Engineer: The target is a YbaB/EbfC family nucleoid-associated protein from Nocardia: MNQAMDELEARANRTLNRLRDLADQMAEVRVRETSSDGAITVVVDGNGTLQDLTLSTAIAKLTPAEFERVLVGTAGRAAQRAFAERGDLVNAFNEELRE

The starting nanobody, numbered sequentially along its chain, is: QVQLQESGGGSVQAGGSLRLSCVASGSISSMVRVDWYRQAPGKQRELVAGITINGIKWYGDFVKGRFTISRDNAKNTVYLQMDSLKPEDTAVYYCAALVLSPSLSVSTYWGHGTQVTVSS

Folding the sequences together gives this model.
Amino acid sequence: MNQAMDELEARANRTLNRLRDLADQMAEVRVRETSSDGAITVVVDGNGTLQDLTLSTAIAKLTPAEFERVLVGTAGRAAQRAFAERGDLVNAFNEELRE
Amino acid sequence: QVQLQESGGGSVQAGGSLRLSCVASGSISSMVRVDWYRQAPGKQRELVAGITINGIKWYGDFVKGRFTISRDNAKNTVYLQMDSLKPEDTAVYYCAALVLSPSLSVSTYWGHGTQVTVSS
């Protein structure tokens, strides 16, 4: 194996390691949002998929319709933040590749 | 599509017991919250009990320890055990479930109701 082929292999391995790091960072994205009354806390992943739902006894004071509105609102805010965090990770990765 | 069906109603003498069931069927990921309501003729619908997916429970003041709400997530079913029944408990009992679909949409569904009649 000549020196030029060894260097190409080394560069490919460094790029693969950076891709693995990005994949790990994206898989670790977790965003927690709590409703203003504290009754509902959600955790979403980087795709906005619900990972955890925590409810307090305060939810007993909410009607089903009020509970639905608060849950959807809280999950929506969490998802928006999760998408922004993913975007920041991708932007940082792209800046690394330019170097 | 999601459907709720109540069952377990009927007639019983005062002091007796009944167990109501609310079964959800259709495209369901989870029942986030289920409430039981009741409505007697000429009266407004009132909260009987509620339960969340993580097991938080609450009861209307008139229950006074006589009813117990529980759930079986594997069967998408919520139960209302009613003990020490009184003629004042005579009503149509409805379940309302806030359901999370596999597509992550959230909607509240109501059952058709089941009659409970308590005679003295």
């Amino acid at each position: 194996m000549n020196q030029a082929m060894d260097e190409l292999e080394a560069r490919a391995n460094r790029t693969l390691n950076r891709l693995r790091d990005l994949a790990d960072q994206m898989a670790e994205v977790r965003v927690r949002e709590t409703s203003s009354d504290g009754a509902i806390t959600v955790v979403v992943d980087g795709n906005g998929t619900l990972q955890d739902l925590t409810l307090s006894t305060a939810i007993a004071k909410l009607t089903p319709a009020e509970f639905e509105r608060v849950l959807v609102g809280t999950a929506g805010r969490a998802a928006q933040r999760a998408f922004a965090e993913r975007g920041d990770l991708v932007n940082a990765f792209n800046e690394e590749l330019r170097e | 599509q999601v459907q709720l069906q109540e069952s377990g109603g009927g007639s019983v003498q005062a002091g007796g017991s009944l167990r109501l069931s609310c079964v959800a069927s259709g495209s369901i990921s989870s029942m986030v919250r289920v409430d039981w309501y009741r409505q007697a003729p000429g009266k407004q619908r009132e909260l009987v009990a509620g339960i969340t997916i993580n097991g938080i429970k609450w009861y209307g003041d008139f229950v006074k320890g006589r009813f117990t709400i529980s759930r079986d997530n594997a069967k998408n079913t919520v139960y209302l055990q009613m003990d020490s029944l009184k003629p004042e408990d005579t009503a149509v009992y409805y379940c309302a479930a806030l359901v999370l679909s596999p597509s992550l949409s959230v909607s509240t569904y109501w059952g058709h109701g089941t009659q409970v009649t308590v005679s003295s």

Analyst: All structures and binding effects here are model predictions, so experiments might show something different.

Engineer: What does D35Y do in CDR1, where the binder's Asp35 only grazes target Pro64?

Analyst: It is expected to reduce affinity, so the starting design remains the parent. No reliable pose emerges; perhaps the ring is too bulky here.

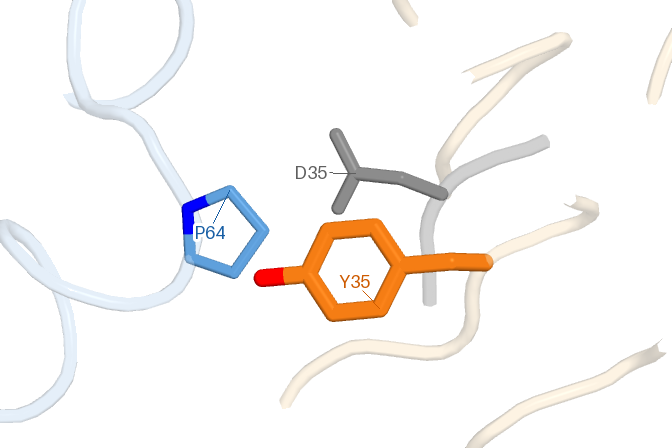
D35Y beside target Pro64, with the old side chain gray, the new one orange and target residues blue. Each close-up shows one of several predicted models, with close polar atoms joined by dashes; only those that persist from model to model count as bonds in the text.

Engineer: What about T52N+T108V? Thr52 in CDR2 rests on target Leu55 and Ile59, while Thr108 in CDR3 hydrogen-bonds to target Glu68 through both backbone and side chain.

Analyst: Predicted affinity falls sharply, and the binder cannot be placed with confidence. Asparagine may suit the hydrophobic patch poorly, and valine has no hydroxyl to offer the glutamate. Either could be responsible.

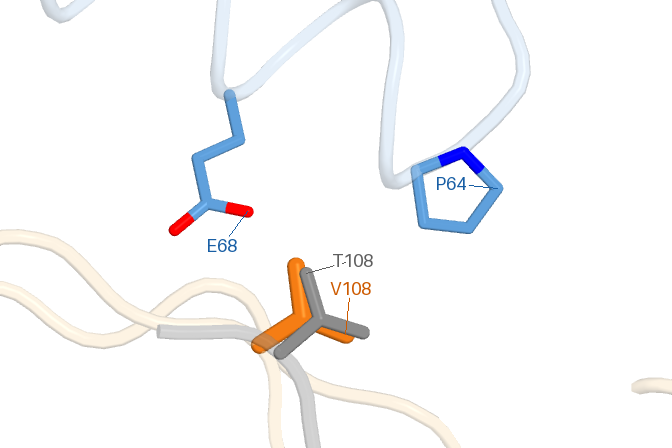
T108V with target Pro64 and Glu68.

Engineer: And I53F+P102R? Ile53 in CDR2 just brushes target Leu53 and Leu55, and Pro102 in CDR3 has no lasting contact.

Analyst: The modelled interface improves, and this variant becomes the parent. Phe53 packs against both leucines, and Arg102 forms a backbone-to-backbone hydrogen bond with target Leu50. Fuller packing and backbone pairing may both help. Elsewhere, binder Arg33 loses its hydrogen bonds to the target backbone and, along with framework Leu47, settles against target Pro64.

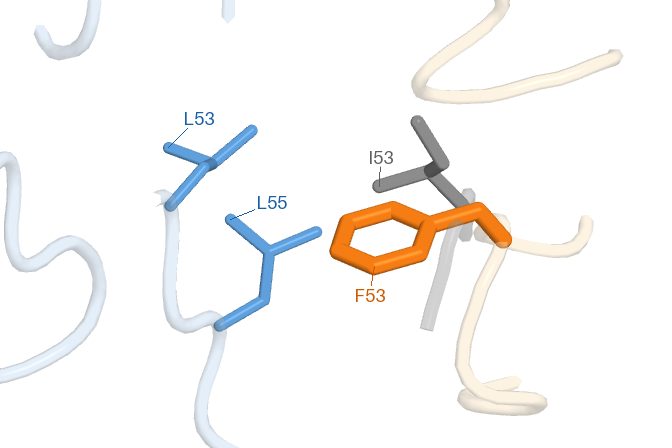
I53F with target Leu53 and Leu55.

Engineer: How does R33W+L100W fare? Arg33 in CDR1 lies against target Pro64 and Phe67, and Leu100 in CDR3 against target Leu50, Leu53 and Leu71.

Analyst: It is expected to reduce affinity greatly, and no dependable pose results. Either tryptophan might crowd its site.

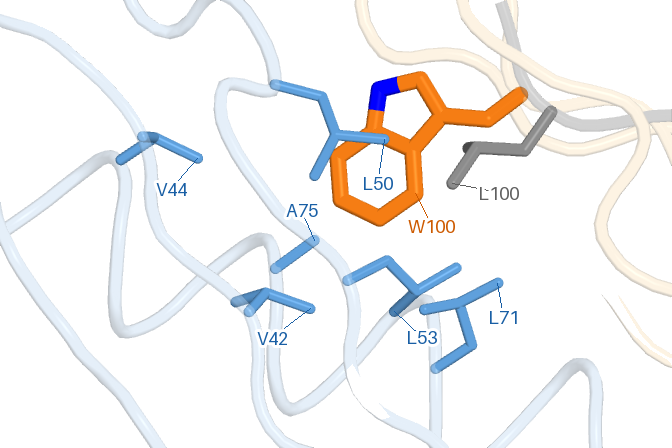
L100W with target Val42, Val44, Leu50, Leu53, Leu71 and Ala75.

Engineer: What about L100F alone, at those same three target leucines?

Analyst: Predicted affinity is about the same, so the parent stays. Phe100 keeps only Leu50 of the three. Binder Arg33 regains its hydrogen bonds to the target backbone while binder Asn54 loses its own, so gains and losses may cancel.

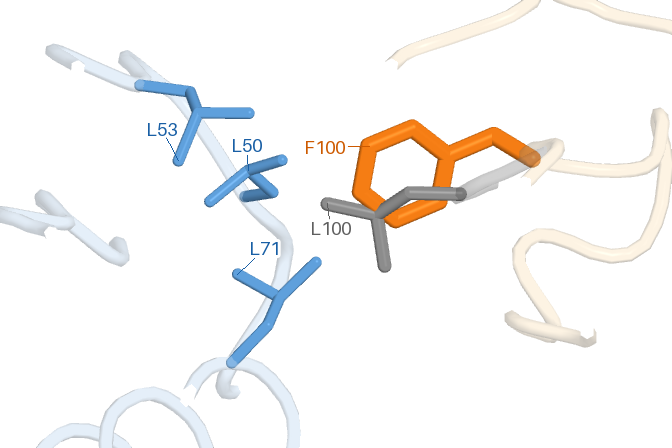
L100F with target Leu50, Leu53 and Leu71.

Engineer: And R33Y, replacing the arginine that meets target Pro64 and Phe67?

Analyst: The modelled interface deteriorates severely, leaving no trustworthy pose. This single mutation suggests that a rigid ring cannot stand in for arginine's flexible, charged side chain.

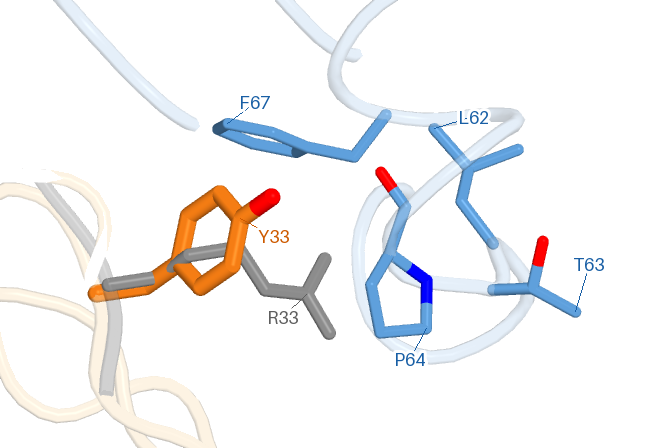
R33Y laid onto the parent's pose, with target Leu62, Thr63, Pro64 and Phe67.

Engineer: R33V+S101W changes that arginine along with Ser101 in CDR3, which skims target Leu50. What happens?

Analyst: A large loss of affinity is expected, and the binder's placement is uncertain. Valine may lack arginine's reach, though the tryptophan could also contribute.

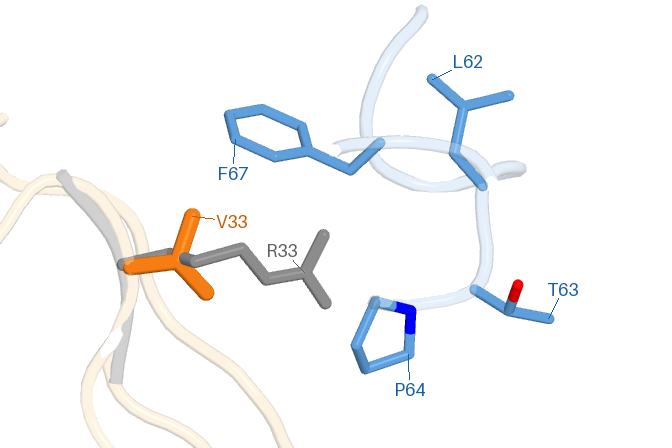
R33V laid onto the parent's pose, with target Leu62, Thr63, Pro64 and Phe67.

Engineer: What does M31I do? Met31 in CDR1 has no persistent contact with the target.

Analyst: It is expected to enhance affinity and is carried forward. Ile31 makes no steady contact either. Binder Val106 gains packing against target Leu71, but the contacts do not clearly explain the improvement.

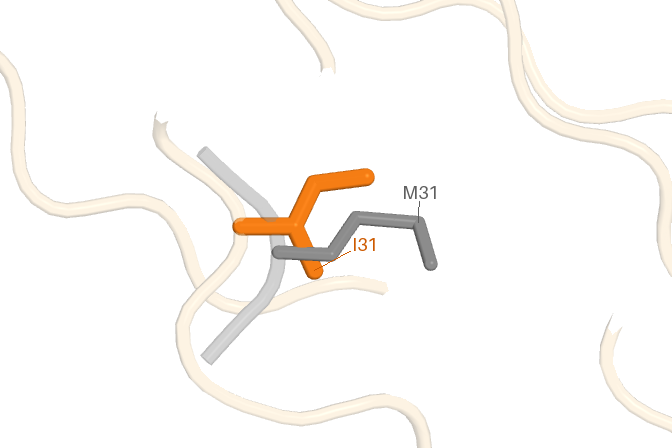
M31I, with no target residue close enough to draw.

Engineer: And L98M in CDR3, where Leu98 sits against target Phe67 and Glu68?

Analyst: The modelled interface deteriorates markedly. Met98 keeps Phe67 but trades Glu68 for target Pro64, and binder Leu104 loses target Ala79. Leucine's branched shape may fit this helix better than a flexible, unbranched chain.

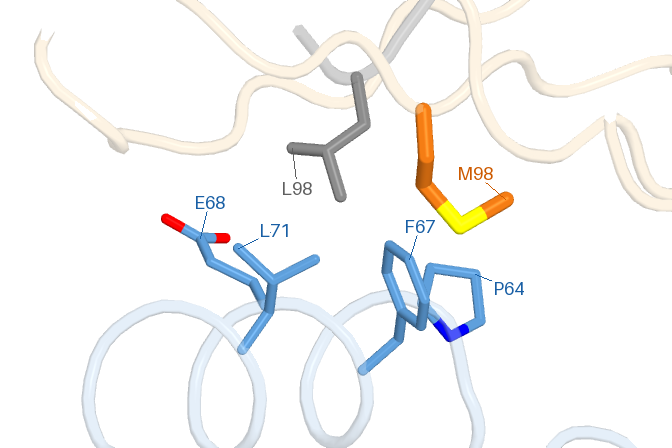
L98M with target Pro64, Phe67, Glu68 and Leu71.

Engineer: What comes of W58L+L100F? Trp58 in CDR2 hardly reaches target Ile59, and binder Leu100 contacts target Leu50, Leu53 and Leu71.

Analyst: The pair is expected to enhance affinity, giving a new parent. Leu58 nestles against target Ile59 and Ala60, while Phe100 holds all three leucines and adds target Ala75. Both seem to fill hydrophobic surface more closely. L100F alone is neutral, which hints at a role for Leu58, but that comparison involves an earlier parent.

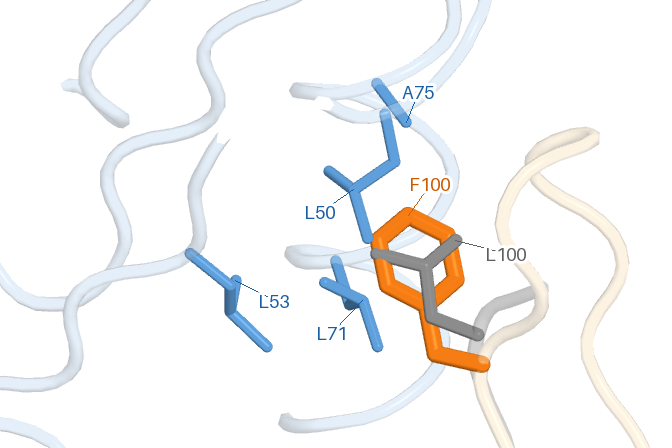
L100F with target Leu50, Leu53, Leu71 and Ala75.

Engineer: How about V32I+L58Y? Val32 in CDR1 touches target Leu53 and Phe67, and binder Leu58 touches target Ile59 and Ala60.

Analyst: The modelled interface is essentially unchanged, and the parent is retained. Both replacements keep the same partners, suggesting that extra bulk is tolerated without adding much.

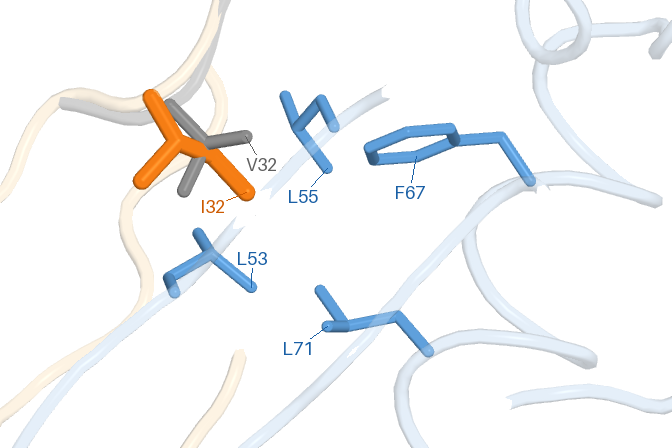
V32I with target Leu53, Leu55, Phe67 and Leu71.

Engineer: And R33Y+L104V? Binder Arg33 now leans on target Phe67, and Leu104 in CDR3 on target Val44, Leu50 and Ala75.

Analyst: Predicted affinity drops steeply. The pose shifts: Tyr33 meets target Phe67 and Leu71, while Val104 moves to target Gly46, Asn47, Gly48, Ala79 and Ala82. Binder Val32 loses both its former partners. R33Y is damaging alone in an earlier parent, so it may account for much of this.

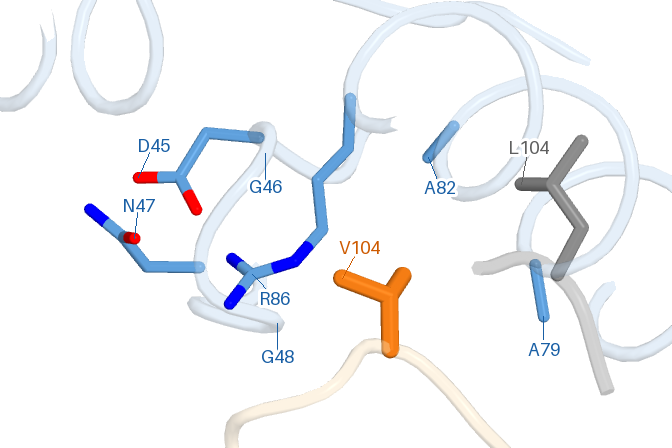
L104V with the parent laid onto the new pose, near target Gly46, Asn47, Gly48, Ala79 and Ala82.

Engineer: What does S101I+V106S do in CDR3? Ser101 lightly touches target Leu50, and Val106 lies against target Glu68 and Val72.

Analyst: Expected affinity holds roughly level, and the parent stays. Ile101 still only grazes Leu50. Ser106 gives up Val72 but hydrogen-bonds to Glu68, and binder Phe100 loses target Leu53. The polar bond may offset the lost packing.

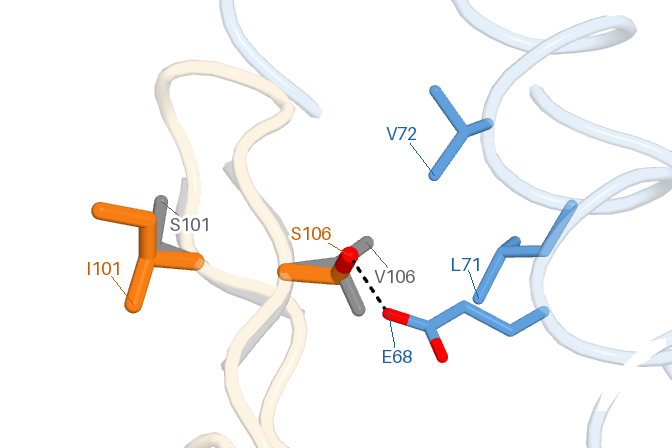
V106S and S101I with target Glu68, Leu71 and Val72.

Engineer: What about N54L? Asn54 in CDR2 hydrogen-bonds to the backbone of target Leu55.

Analyst: It is expected to reduce affinity substantially, with no reliable pose. Leucine's side chain cannot hydrogen-bond, so it probably suits this stretch of strand backbone poorly.

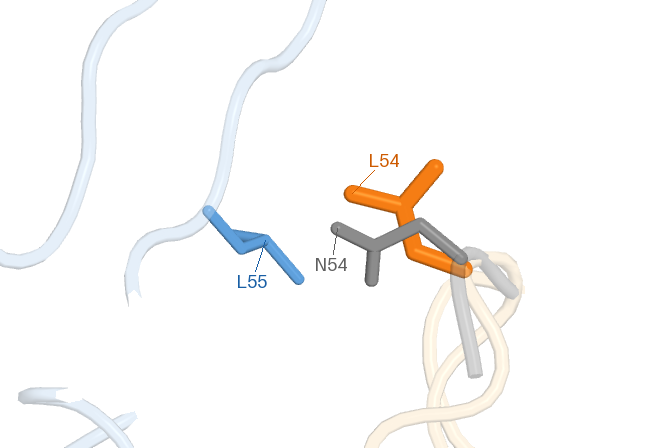
N54L with target Leu55.

Engineer: And D35K, at the binder aspartate that just reaches target Pro64?

Analyst: The modelled interface deteriorates badly, and the pose becomes uncertain. So slight a contact does not explain this. Since tyrosine also loses here, the site may need a short or acidic side chain.

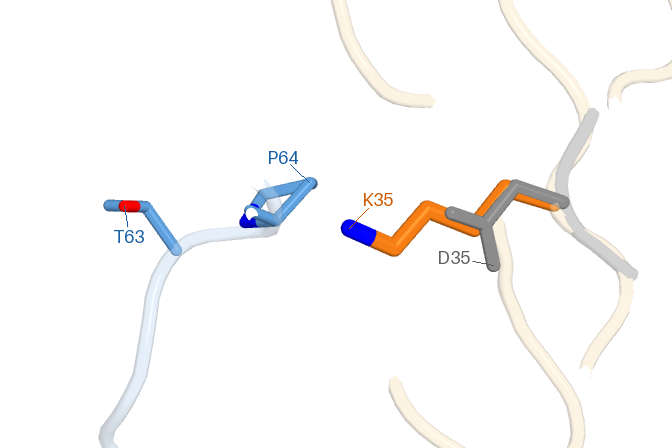
D35K laid onto the parent's pose, with target Thr63 and Pro64.

Engineer: How does F53L+S101L fare? Binder Phe53 covers target Leu53 and Leu55, and binder Ser101 brushes target Leu50.

Analyst: It is expected to reduce affinity strongly. The binder's new Leu53 retains only target Leu53, and its Leu101 finds no steady partner. Binder Phe100 loses target Leu53, and binder Arg102 loses both target Thr49 and its backbone pairing with target Leu50. Either the missing ring or a disturbed CDR3 could be the cause.

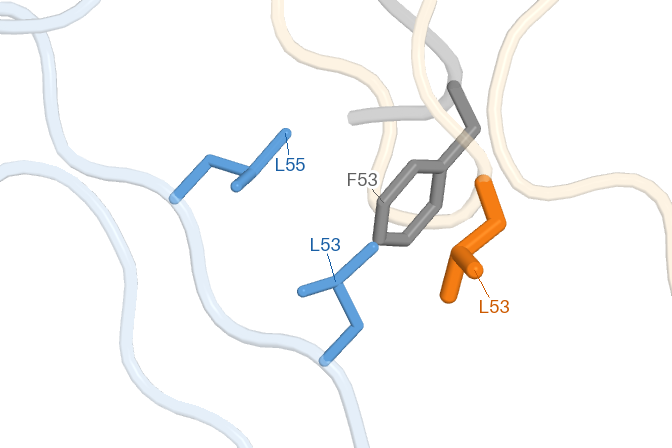
F53L with target Leu53 and Leu55.

Engineer: Which design is best overall?

Analyst: The one carrying M31I+I53F+W58L+L100F+P102R. Its interface is confidently modelled, and its predicted affinity is far better than the starting design's. Its sequence is: QVQLQESGGGSVQAGGSLRLSCVASGSISSIVRVDWYRQAPGKQRELVAGITFNGIKLYGDFVKGRFTISRDNAKNTVYLQMDSLKPEDTAVYYCAALVFSRSLSVSTYWGHGTQVTVSS

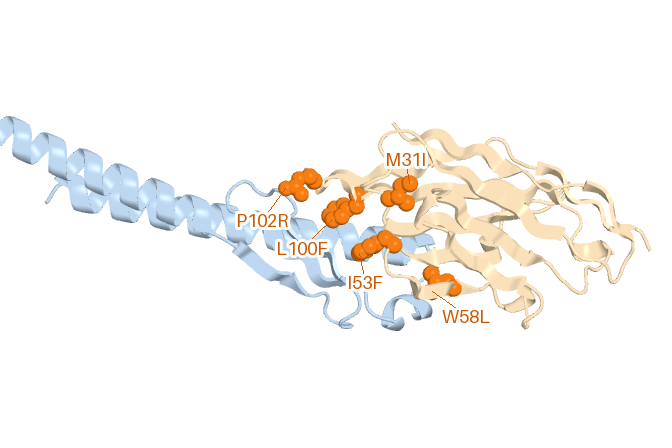
The whole final complex, with the target pale blue, the binder pale orange and side chains that differ from the start as orange spheres.

Engineer: What does this target want from a binder?

Analyst: The predictions favor closely fitted hydrophobic side chains across its strands and helices. In CDR2, aromatic Phe53 covers target Leu53 and Leu55, with Thr52, Ile56 and Leu58 gathered around target Ile59. In CDR3, Phe100 and Leu104 share target Leu50 and Ala75, while branched Leu98 joins CDR1's Val32 and Arg33 around target Phe67. They also favor hydrogen bonds to the target's backbone, from binder Asn54 to Leu55 and from binder Arg102 to Leu50.

Binder positions 32, 58, 101 and 106 appear to tolerate some change, and position 100 accepts leucine or phenylalanine. The predictions argue against replacing the binder's Arg33, putting a large residue in place of Asp35, making Asn54 hydrophobic or swapping Leu98 for methionine. They also lean toward keeping its Thr52 and Thr108 and avoiding tryptophan at 100 and 101, though that evidence comes only from paired mutations.